Editing an antibody against an NmrA family protein

The target was an NmrA family NAD(P)-binding protein from Actinomycetes, possibly a single domain of it: MWTIIKPGFFMENFRLDASYLLPRGVEGGIVSVLKPSTRLSLVAVHDIGVTVAAAVAEPARFHRVELELASDHLPMTAIAETLGRALGAPLTAPDMTEAEALAAGMPAYAGLSMELMNLAGQPARPEFARELGIPLTSFETWTRTGL

The starting antibody Fv, with VH and VL each numbered sequentially: VH: QVQLQESGPGLVKPSETLSLTCTVSGGSIKERGKRWGWIRQPPGKGLEWIGSIVFTGYTFYNPSLKSRVTISVDTSKNQFSLKMNSMTAADTAVYYCARSSFGKSKSKPNIWYSYFDYWGQGTLVTVSS VL: QSALTQPPSVSGAPGQRVAISCTGSSANIGGGSSVHWYQQLPRTAPKLLIYGNSKRPSGVPDRFSGSQSGTSASLVITGLQPEDEADYFCQSYDVSQKALVFGTGTKVTVL

This is the structural model for those sequences.
């Protein structure tokens, strides 16, 4: 009896206290090498917990399931607009080089993984968890409750 | 034209909680691209940003005060509020509410800035037994 | 210590030019954070005077100008008038403090 849950990009990475996507606060804007059109398979940490709880409660339904878990699937442009609405700021999706992003405070370890997301995307989709009856948190809802 | 007005008690006892409300008129607290802030000024001294709130409920706090400050918004009343716990004599000040607007840096893309474009008249809060 | 330092006072005769410095660091002005200026007349609330380093809101006379260079900013008042006697504060964002910060304030006296 086993289940594998493969979560996507944590929505919590966009929190100011994470010092990851907004390393210079809101005024410094989003800092990343993710292209404006790059789509992220976003997951709220809460939805991971709900998924684990469901798998424990119904082991037969989740037996031998490998779930690519996402709560939402959005381009960086939609992420920036939604985040900006929540933070009261005119955020835009950056289109910057790695050198520019590093100079603006992007952590050195982030660049390779983000470039892989630009090239190959992420496999998780909200439909996969939805087919298992798991309630999901949209990015917009998460910005009101978890940001 | 947007107007802001502070209201609340002018006297607070040491260790008690300050509670202030700012009423917005001539405009909506739900206006996109705005934040609603609290700034204080001890008598004869400079200005200190306390924190700001977006109508969505998201808050920004001065880290030096964060442990004892709560800012909230009531969009149905077009108001936002400040609570500050554990008041001491050092907290005696004029308290202002203000609106922030944003602009974009011309020389550095993806950087923008915020400034306070409308201020309330201020209310003096004295901490004394 | 304040992140933005201003001279405590400056003075000038009517019609003269005065300048007020706002000295910061790489964590604020030097890192690209814009500087804003507020005028506070006696017993009144602050009023926005300059934003975005050099922009004037509607209704502010063009004898007020702002500039930024390196880690510092400057507010210049030309043609000084008696009604310009007030306190002046700069304001910016400091990335190390993760806070909006105000300068220490400058009293302008018109002689």
């Amino acid at each position: 009896m086993w289940t594998i849950i493969k979560p996507g990009f944590f929505m919590e990475n966009f929190r100011l206290d994470a010092s990851y996507l907004l390393p210079r606060g809101v005024e410094g804007g989003i800092v990343s090498v993710l292209k404006p059109s790059t789509r992220l398979s976003l997951v709220a940490v809460h939805d991971i917990g709900v998924t684990v709880a469901a798998a424990v409660a119904e082991p037969a339904r989740f037996h031998r399931v490998e779930l690519e878990l996402a709560s939402d699937h959005l381009p960086m442009t939609a992420i920036a607009e939604t985040l900006g609405r929540a933070l009261g700021a005119p955020l835009t999706a950056p289109d910057m080089t790695e050198a520019e992003a590093l100079a603006a405070g992007m952590p050195a370890y982030a660049g390779l993984s983000m470039e892989l997301m630009n090239l190959a995307g992420q496999p998780a989709r909200p439909e996969f968890a939805r087919e298992l009856g798991i309630p999901l948190t949209s990015f917009e809802t998460w910005t009101r409750t978890g940001l | 034209q947007v107007q802001l007005q502070e209201s609340g008690p002018g006297l607070v006892k040491p260790s008690e909680t300050l509670s202030l409300t700012c009423t917005v008129s001539g405009g909506s607290i739900k206006e996109r691209g705005k934040r609603w802030g609290w700034i204080r000024q001890p008598p004869g001294k400079g200005l200190e940003w306390i924190g700001s709130i977006v109508f969505t409920g998201y808050t920004f706090y001065n880290p030096s005060l964060k442990s004892r400050v709560t800012i909230s918004v009531d969009t149905s009343k077009n108001q936002f509020s400040l609570k500050m716990n554990s008041m001491t004599a050092a907290d005696t000040a004029v308290y202002y509410c203000a609106r922030s607007s944003f602009g974009k840096s011309k020389s550095k893309p993806n950087i923008w800035y915020s400034y306070f474009d409308y201020w309330g008249q201020g209310t003096l809060v004295t901490v004394s037994s | 210590q304040s992140a933005l330092t201003q001279p405590p006072s400056v003075s000038g005769a009517p019609g003269q030019r005065v300048a007020i410095s706002c000295t910061g660091s790489s964590a604020n002005i030097g890192g690209g954070s814009s500087v804003h200026w507020y005028q506070q007349l006696p017993r009144t609330a602050p009023k926005l005077l300059i934003y975005g380093n050099s922009k004037r809101p509607s209704g502010v006379p063009d004898r007020f100008s702002g500039s930024q260079s390196g880690t510092s900013a400057s507010l210049v008042i030309t043609g000084l008038q008696p009604e310009d006697e007030a306190d002046y504060f700069c304001q910016s964002y400091d990335v190390s403090q993760k806070a909006l910060v105000f300068g220490t304030g400058t009293k302008v006296t018109v002689l």

None of these binders was made or tested, and all structures and outcomes are computed predictions.

1. The edit was VH N110->Y, in CDR-H3, where the asparagine hydrogen-bonded to the backbone of target I30. Predicted binding held. The tyrosine leaned against target M96 instead, and VH I111 lost touch with target R24, so new nonpolar contact may have offset the losses. The starting sequence remained the working design.

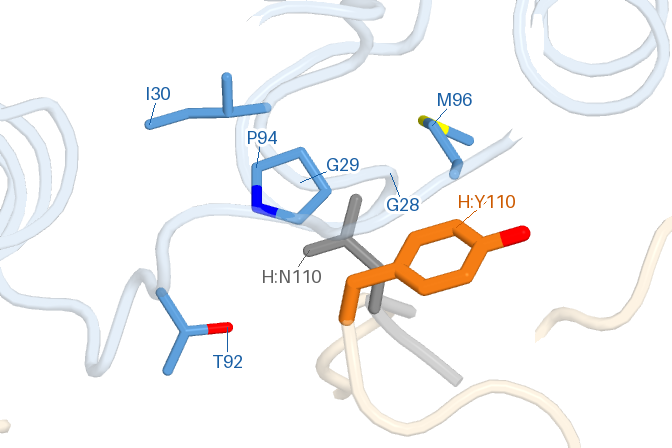
VH N110->Y near target I30 and M96, with the old side chain gray, the new one orange and target residues blue. Here and below, any dashes link polar atoms that lie close in one sampled model; some don't hold up in repeat predictions, and the text doesn't count them.

2. VL V95->G removed a CDR-L3 side chain that rested against target R24. The edit was predicted to be neutral for binding and was not kept. Glycine made no lasting contact, which suggests the valine had contributed little.

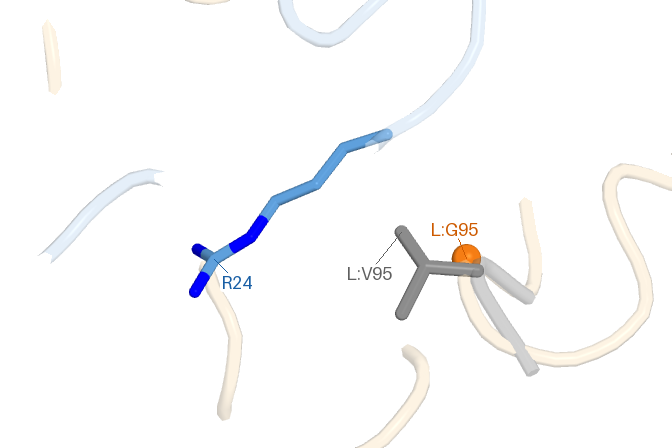
VL V95->G beside target R24.

3. VH G33->N in CDR-H1 came with VH F55->H in CDR-H2. The glycine grazed target G88, and the phenylalanine had no regular contact. Predicted engagement of the target intensified greatly, and this variant became the working design. VH N33 lay against target P90, while VH H55 stayed off the target and some contacts elsewhere lapsed. Reaching the proline's loop may have helped, but neither edit can be credited alone.

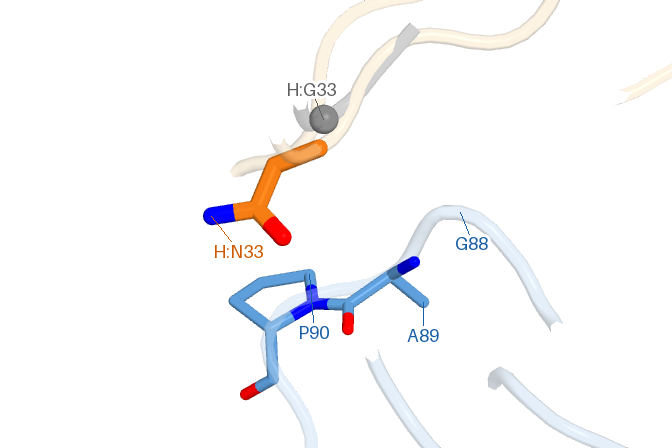
VH G33->N with target G88, A89 and P90.

4. This variant combined VH T56->M and VH F102->Y. The threonine hydrogen-bonded to the backbone of target A86, and the phenylalanine covered target G88, A89 and P90. The predicted verdict: no gain, no loss, and neither edit kept. Methionine met target R85 and R144, perhaps compensating for the lost bond, while tyrosine preserved the ring contact with target A89 and P90.

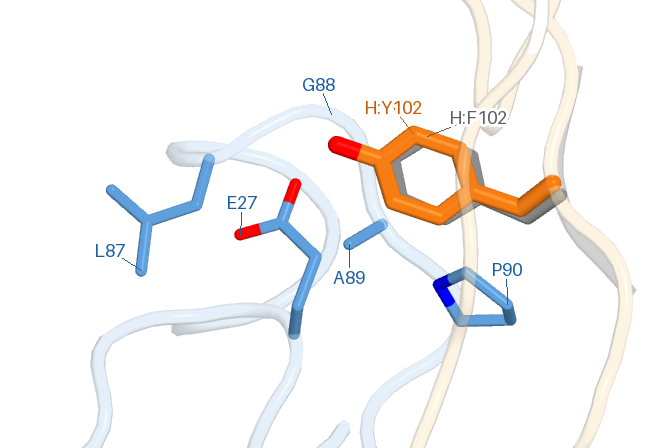
VH F102->Y with target E27 and the L87 to P90 stretch.

5. VH N33->I replaced the asparagine lying against target P90. From what the model said, this likely diminished binding, so it was dropped. Isoleucine touched both target A89 and P90, so the contacts don't explain the decline. A branched, nonpolar side chain may suit this spot less well than a small polar one.

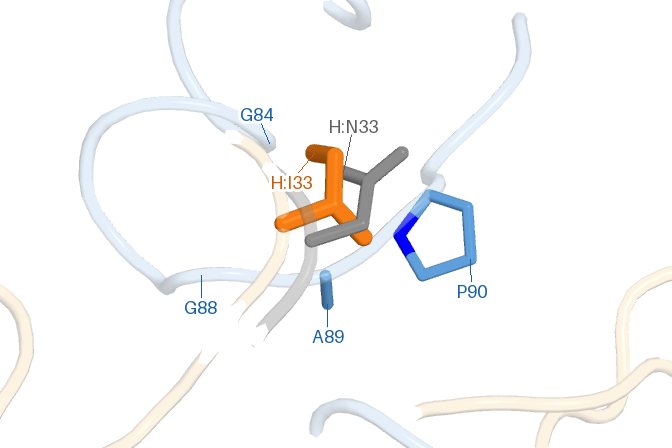
VH N33->I with target G88, A89 and P90.

6. With VH I111->L, at a CDR-H3 position then touching target G28, predicted binding held. Leucine made the same contact, as might be expected of a similarly sized hydrocarbon, though VH F60 slipped away from target L16. The working design was unchanged.

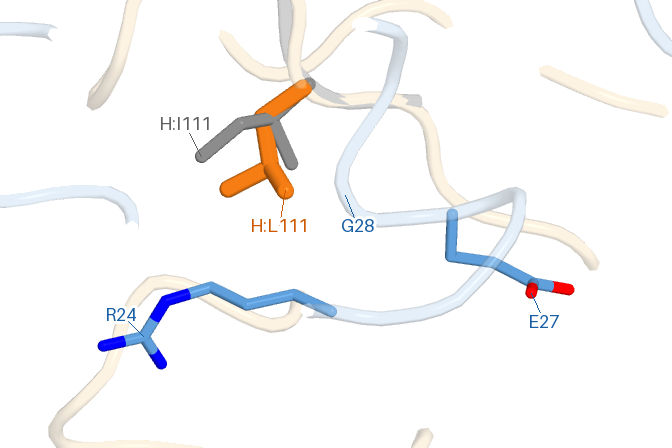
VH I111->L near target R24, E27 and G28.

7. VH T56->P removed the hydrogen bond to the backbone of target A86, at the end of a helix. It was predicted to be detrimental to binding and was discarded. Proline made no sustained contact, and VH N110 lost its bond to target I30. Since the methionine variant had coped without the A86 bond, the likely trouble was losing it with nothing in return, or proline's constraint on CDR-H2.

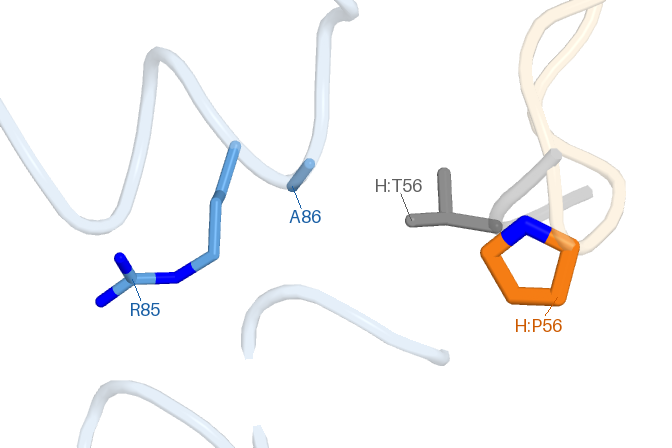
VH T56->P beside target R85 and A86.

8. VL V95->F enlarged the side chain resting against target R24. Predicted engagement intensified, and the edit joined the working design. The ring reached both target R24 and G28. Nearby, VL Y93 gained a hydrogen bond to that arginine's backbone and VL K98 settled against it, although VH F102 left target G88. A broad ring probably filled space that neither valine nor glycine could.

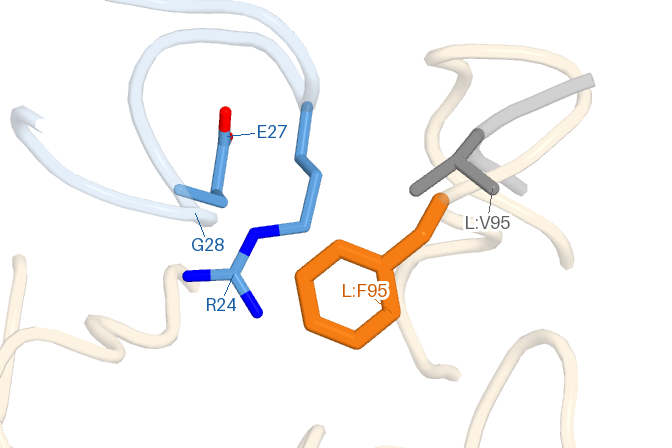
VL V95->F with target R24, E27 and G28.

9. VH W112->A cut back a CDR-H3 tryptophan that touched target P90 and T92 and made a backbone-to-backbone hydrogen bond with target E27. The variant came out even in predicted binding and was not adopted. Alanine kept the backbone bond and the P90 contact, and VH K104 also engaged that proline. The main chain seemed to matter more here than the ring.

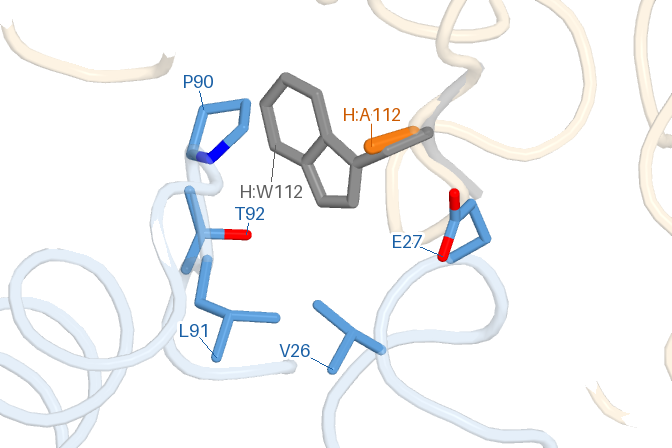
VH W112->A with target E27, P90 and T92.

10. VH N110->Y was tried on the updated working design, where the asparagine only brushed target E27 to G29, T92 and P94. According to the model, it likely diminished binding, and it was dropped. Tyrosine met target P94 and M96, but VL Y93 and VL K98 lost their interactions with target R24. Those were absent from the starting design, which may be why the same edit had cost nothing there.

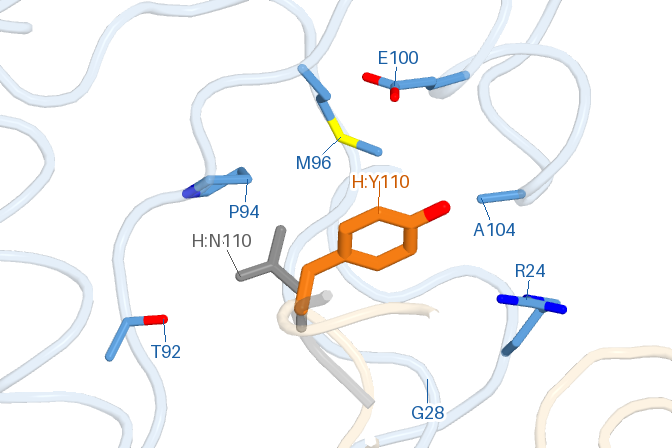
VH N110->Y near target T92, P94 and M96.

11. VH F60->L was paired with VH I111->F. The CDR-H2 phenylalanine sat against target V26 and L87, and the isoleucine now touched target R24. Predicted binding worsened sharply, and both edits were discarded. Leucine merely skimmed target L16, while the new ring met target E27 and G28. VL F95 lost target G28, and VL K98 lost target R24. Uncovering the hydrophobic patch and crowding CDR-L3 were both plausible causes.

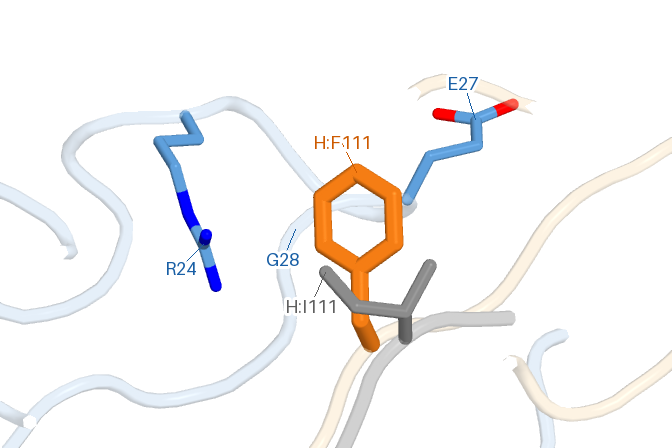
VH I111->F with target R24, E27 and G28.

12. VH K34->P came with VL Y93->R. The lysine grazed target G88, and the tyrosine lay against target E27 while bonding to the backbone of target R24. The pair was predicted to be highly detrimental to binding and was not kept. Arginine formed a salt bridge with target E27, but VH S114 lost its bond there. Proline made no firm contact, and VH N33 left target P90. Proline may have distorted CDR-H1, though the blame could not be divided.

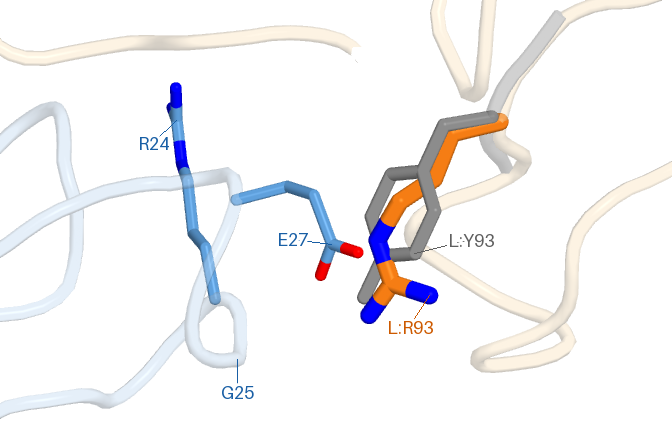
VL Y93->R with target R24, G25 and E27.

13. VH F102->M replaced the ring over target A89 and P90. Predicted engagement persisted unchanged, as did the working design. Methionine kept both contacts and reached target E27, suggesting that nonpolar bulk served here without needing to be aromatic.

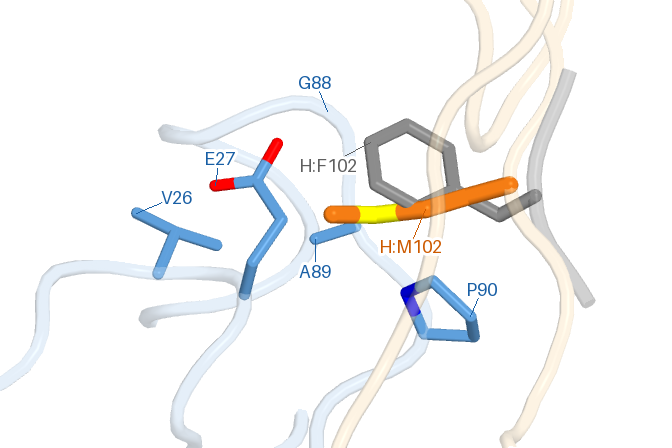
VH F102->M with target E27, A89 and P90.

14. VL Y93->K exchanged the tyrosine that touched target E27 and bonded to the backbone of target R24. This variant was a drop, with weaker predicted binding. Lysine made a salt bridge with target E27, but the tyrosine's bond vanished, VL F95 left target G28 and VL K98 left target R24. The ring probably supported its CDR-L3 neighbors, and VH R35 already offered the glutamate a positive partner.

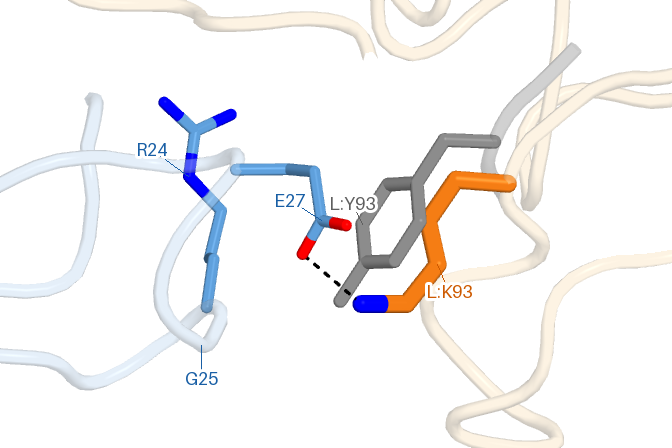
VL Y93->K with target R24, G25 and E27.

15. VH F60->G stripped away the ring against target V26 and L87. The model indicated greatly diminished binding, and the edit was discarded. Glycine made no lasting contact, VH R35 lost its salt bridge to target E27, and VH Y58 lost target L16. As the leucine variant had also suggested, this ring probably filled the hydrophobic patch and steadied the surrounding contacts.

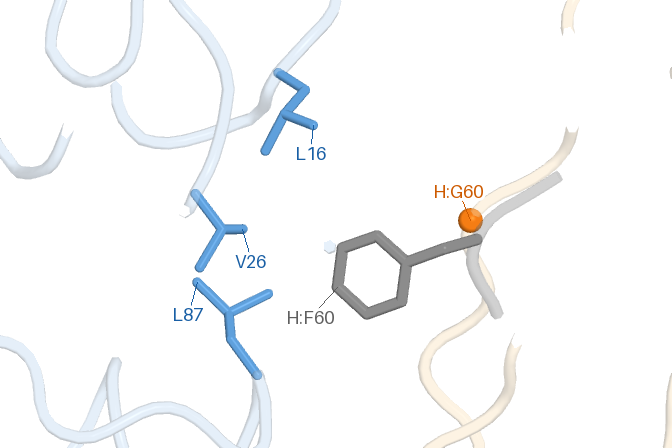
VH F60->G facing target L16, V26 and L87.

16. VH N33->D was combined with VL K98->R. The asparagine touched target P90, and the lysine lay against target R24 and bonded to the backbone of target P23. Predicted binding held, and neither edit was carried forward. Aspartate, shaped much like asparagine, kept the proline contact. Arginine hydrogen-bonded to target S19 and the backbones of target L16, L22 and P23, but VL Y93 lost its bond to target R24. Exposed hydrogen bonds compete with water, which may have limited any gain.

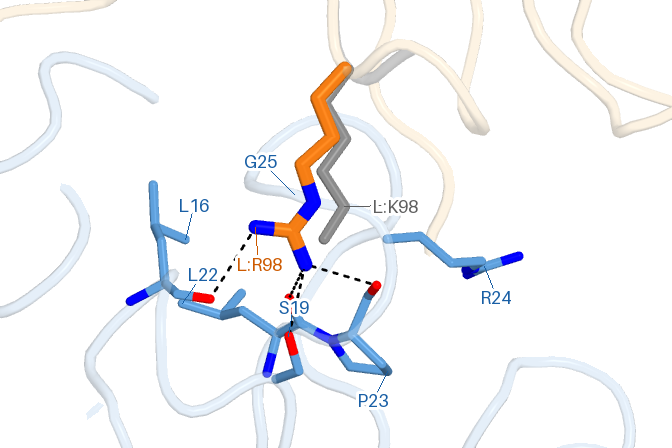
VL K98->R with target L16, S19, L22, P23 and R24.

17. VH R32->Y replaced a CDR-H1 arginine that formed a salt bridge with target E81 and lay against the like-charged target R85. It was predicted to be detrimental to binding and was dropped. Tyrosine held on to neither, so the salt bridge and close fit apparently outweighed any repulsion.

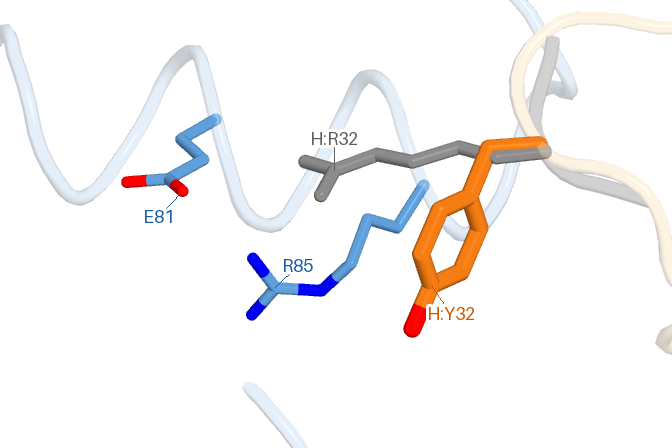
VH R32->Y near target E81 and R85.

The best design overall was variant 8, carrying VH G33->N, VH F55->H and VL V95->F, with a confidently modelled interface and far better predicted binding than the start: VH: QVQLQESGPGLVKPSETLSLTCTVSGGSIKERNKRWGWIRQPPGKGLEWIGSIVHTGYTFYNPSLKSRVTISVDTSKNQFSLKMNSMTAADTAVYYCARSSFGKSKSKPNIWYSYFDYWGQGTLVTVSS VL: QSALTQPPSVSGAPGQRVAISCTGSSANIGGGSSVHWYQQLPRTAPKLLIYGNSKRPSGVPDRFSGSQSGTSASLVITGLQPEDEADYFCQSYDFSQKALVFGTGTKVTVL

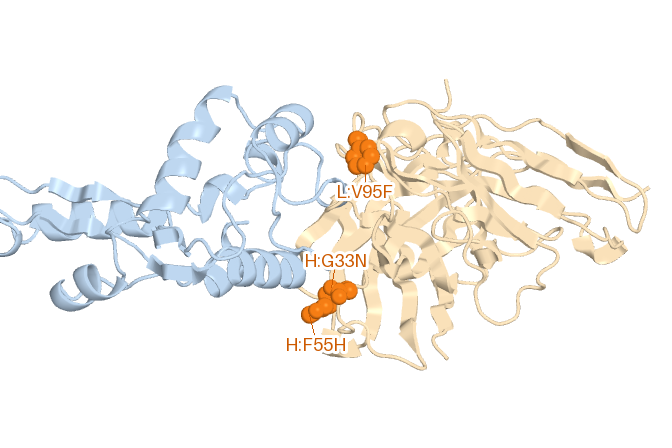
The final complex, with the target pale blue, the binder pale orange and side chains that differ from the start as orange spheres.

The predictions favored hydrophobic cover for target L16, V26 and L87, supplied by VH F60 with VH Y58 and VH V54 alongside. Around target R24, E27 and G28, they favored rings at VL 93 and VL 95, with VH R35 and VH S114 meeting the glutamate's polar needs. The loop at target A89 and P90 suited a small polar residue at VH 33 and nonpolar bulk at VH 102, while the helix bearing target E81 suited arginine at VH 32. VH 112 tolerated a much smaller side chain, with its backbone bond intact.

The predictions argued against shrinking VH F60, trading VL Y93 for a positive charge, or placing isoleucine at VH 33, proline at VH 56 or tyrosine at VH 32. Tyrosine at VH 110 was also disfavored in the improved design. Extra contacts or a new salt bridge did not reliably improve predicted binding, especially when neighboring residues lost their hold.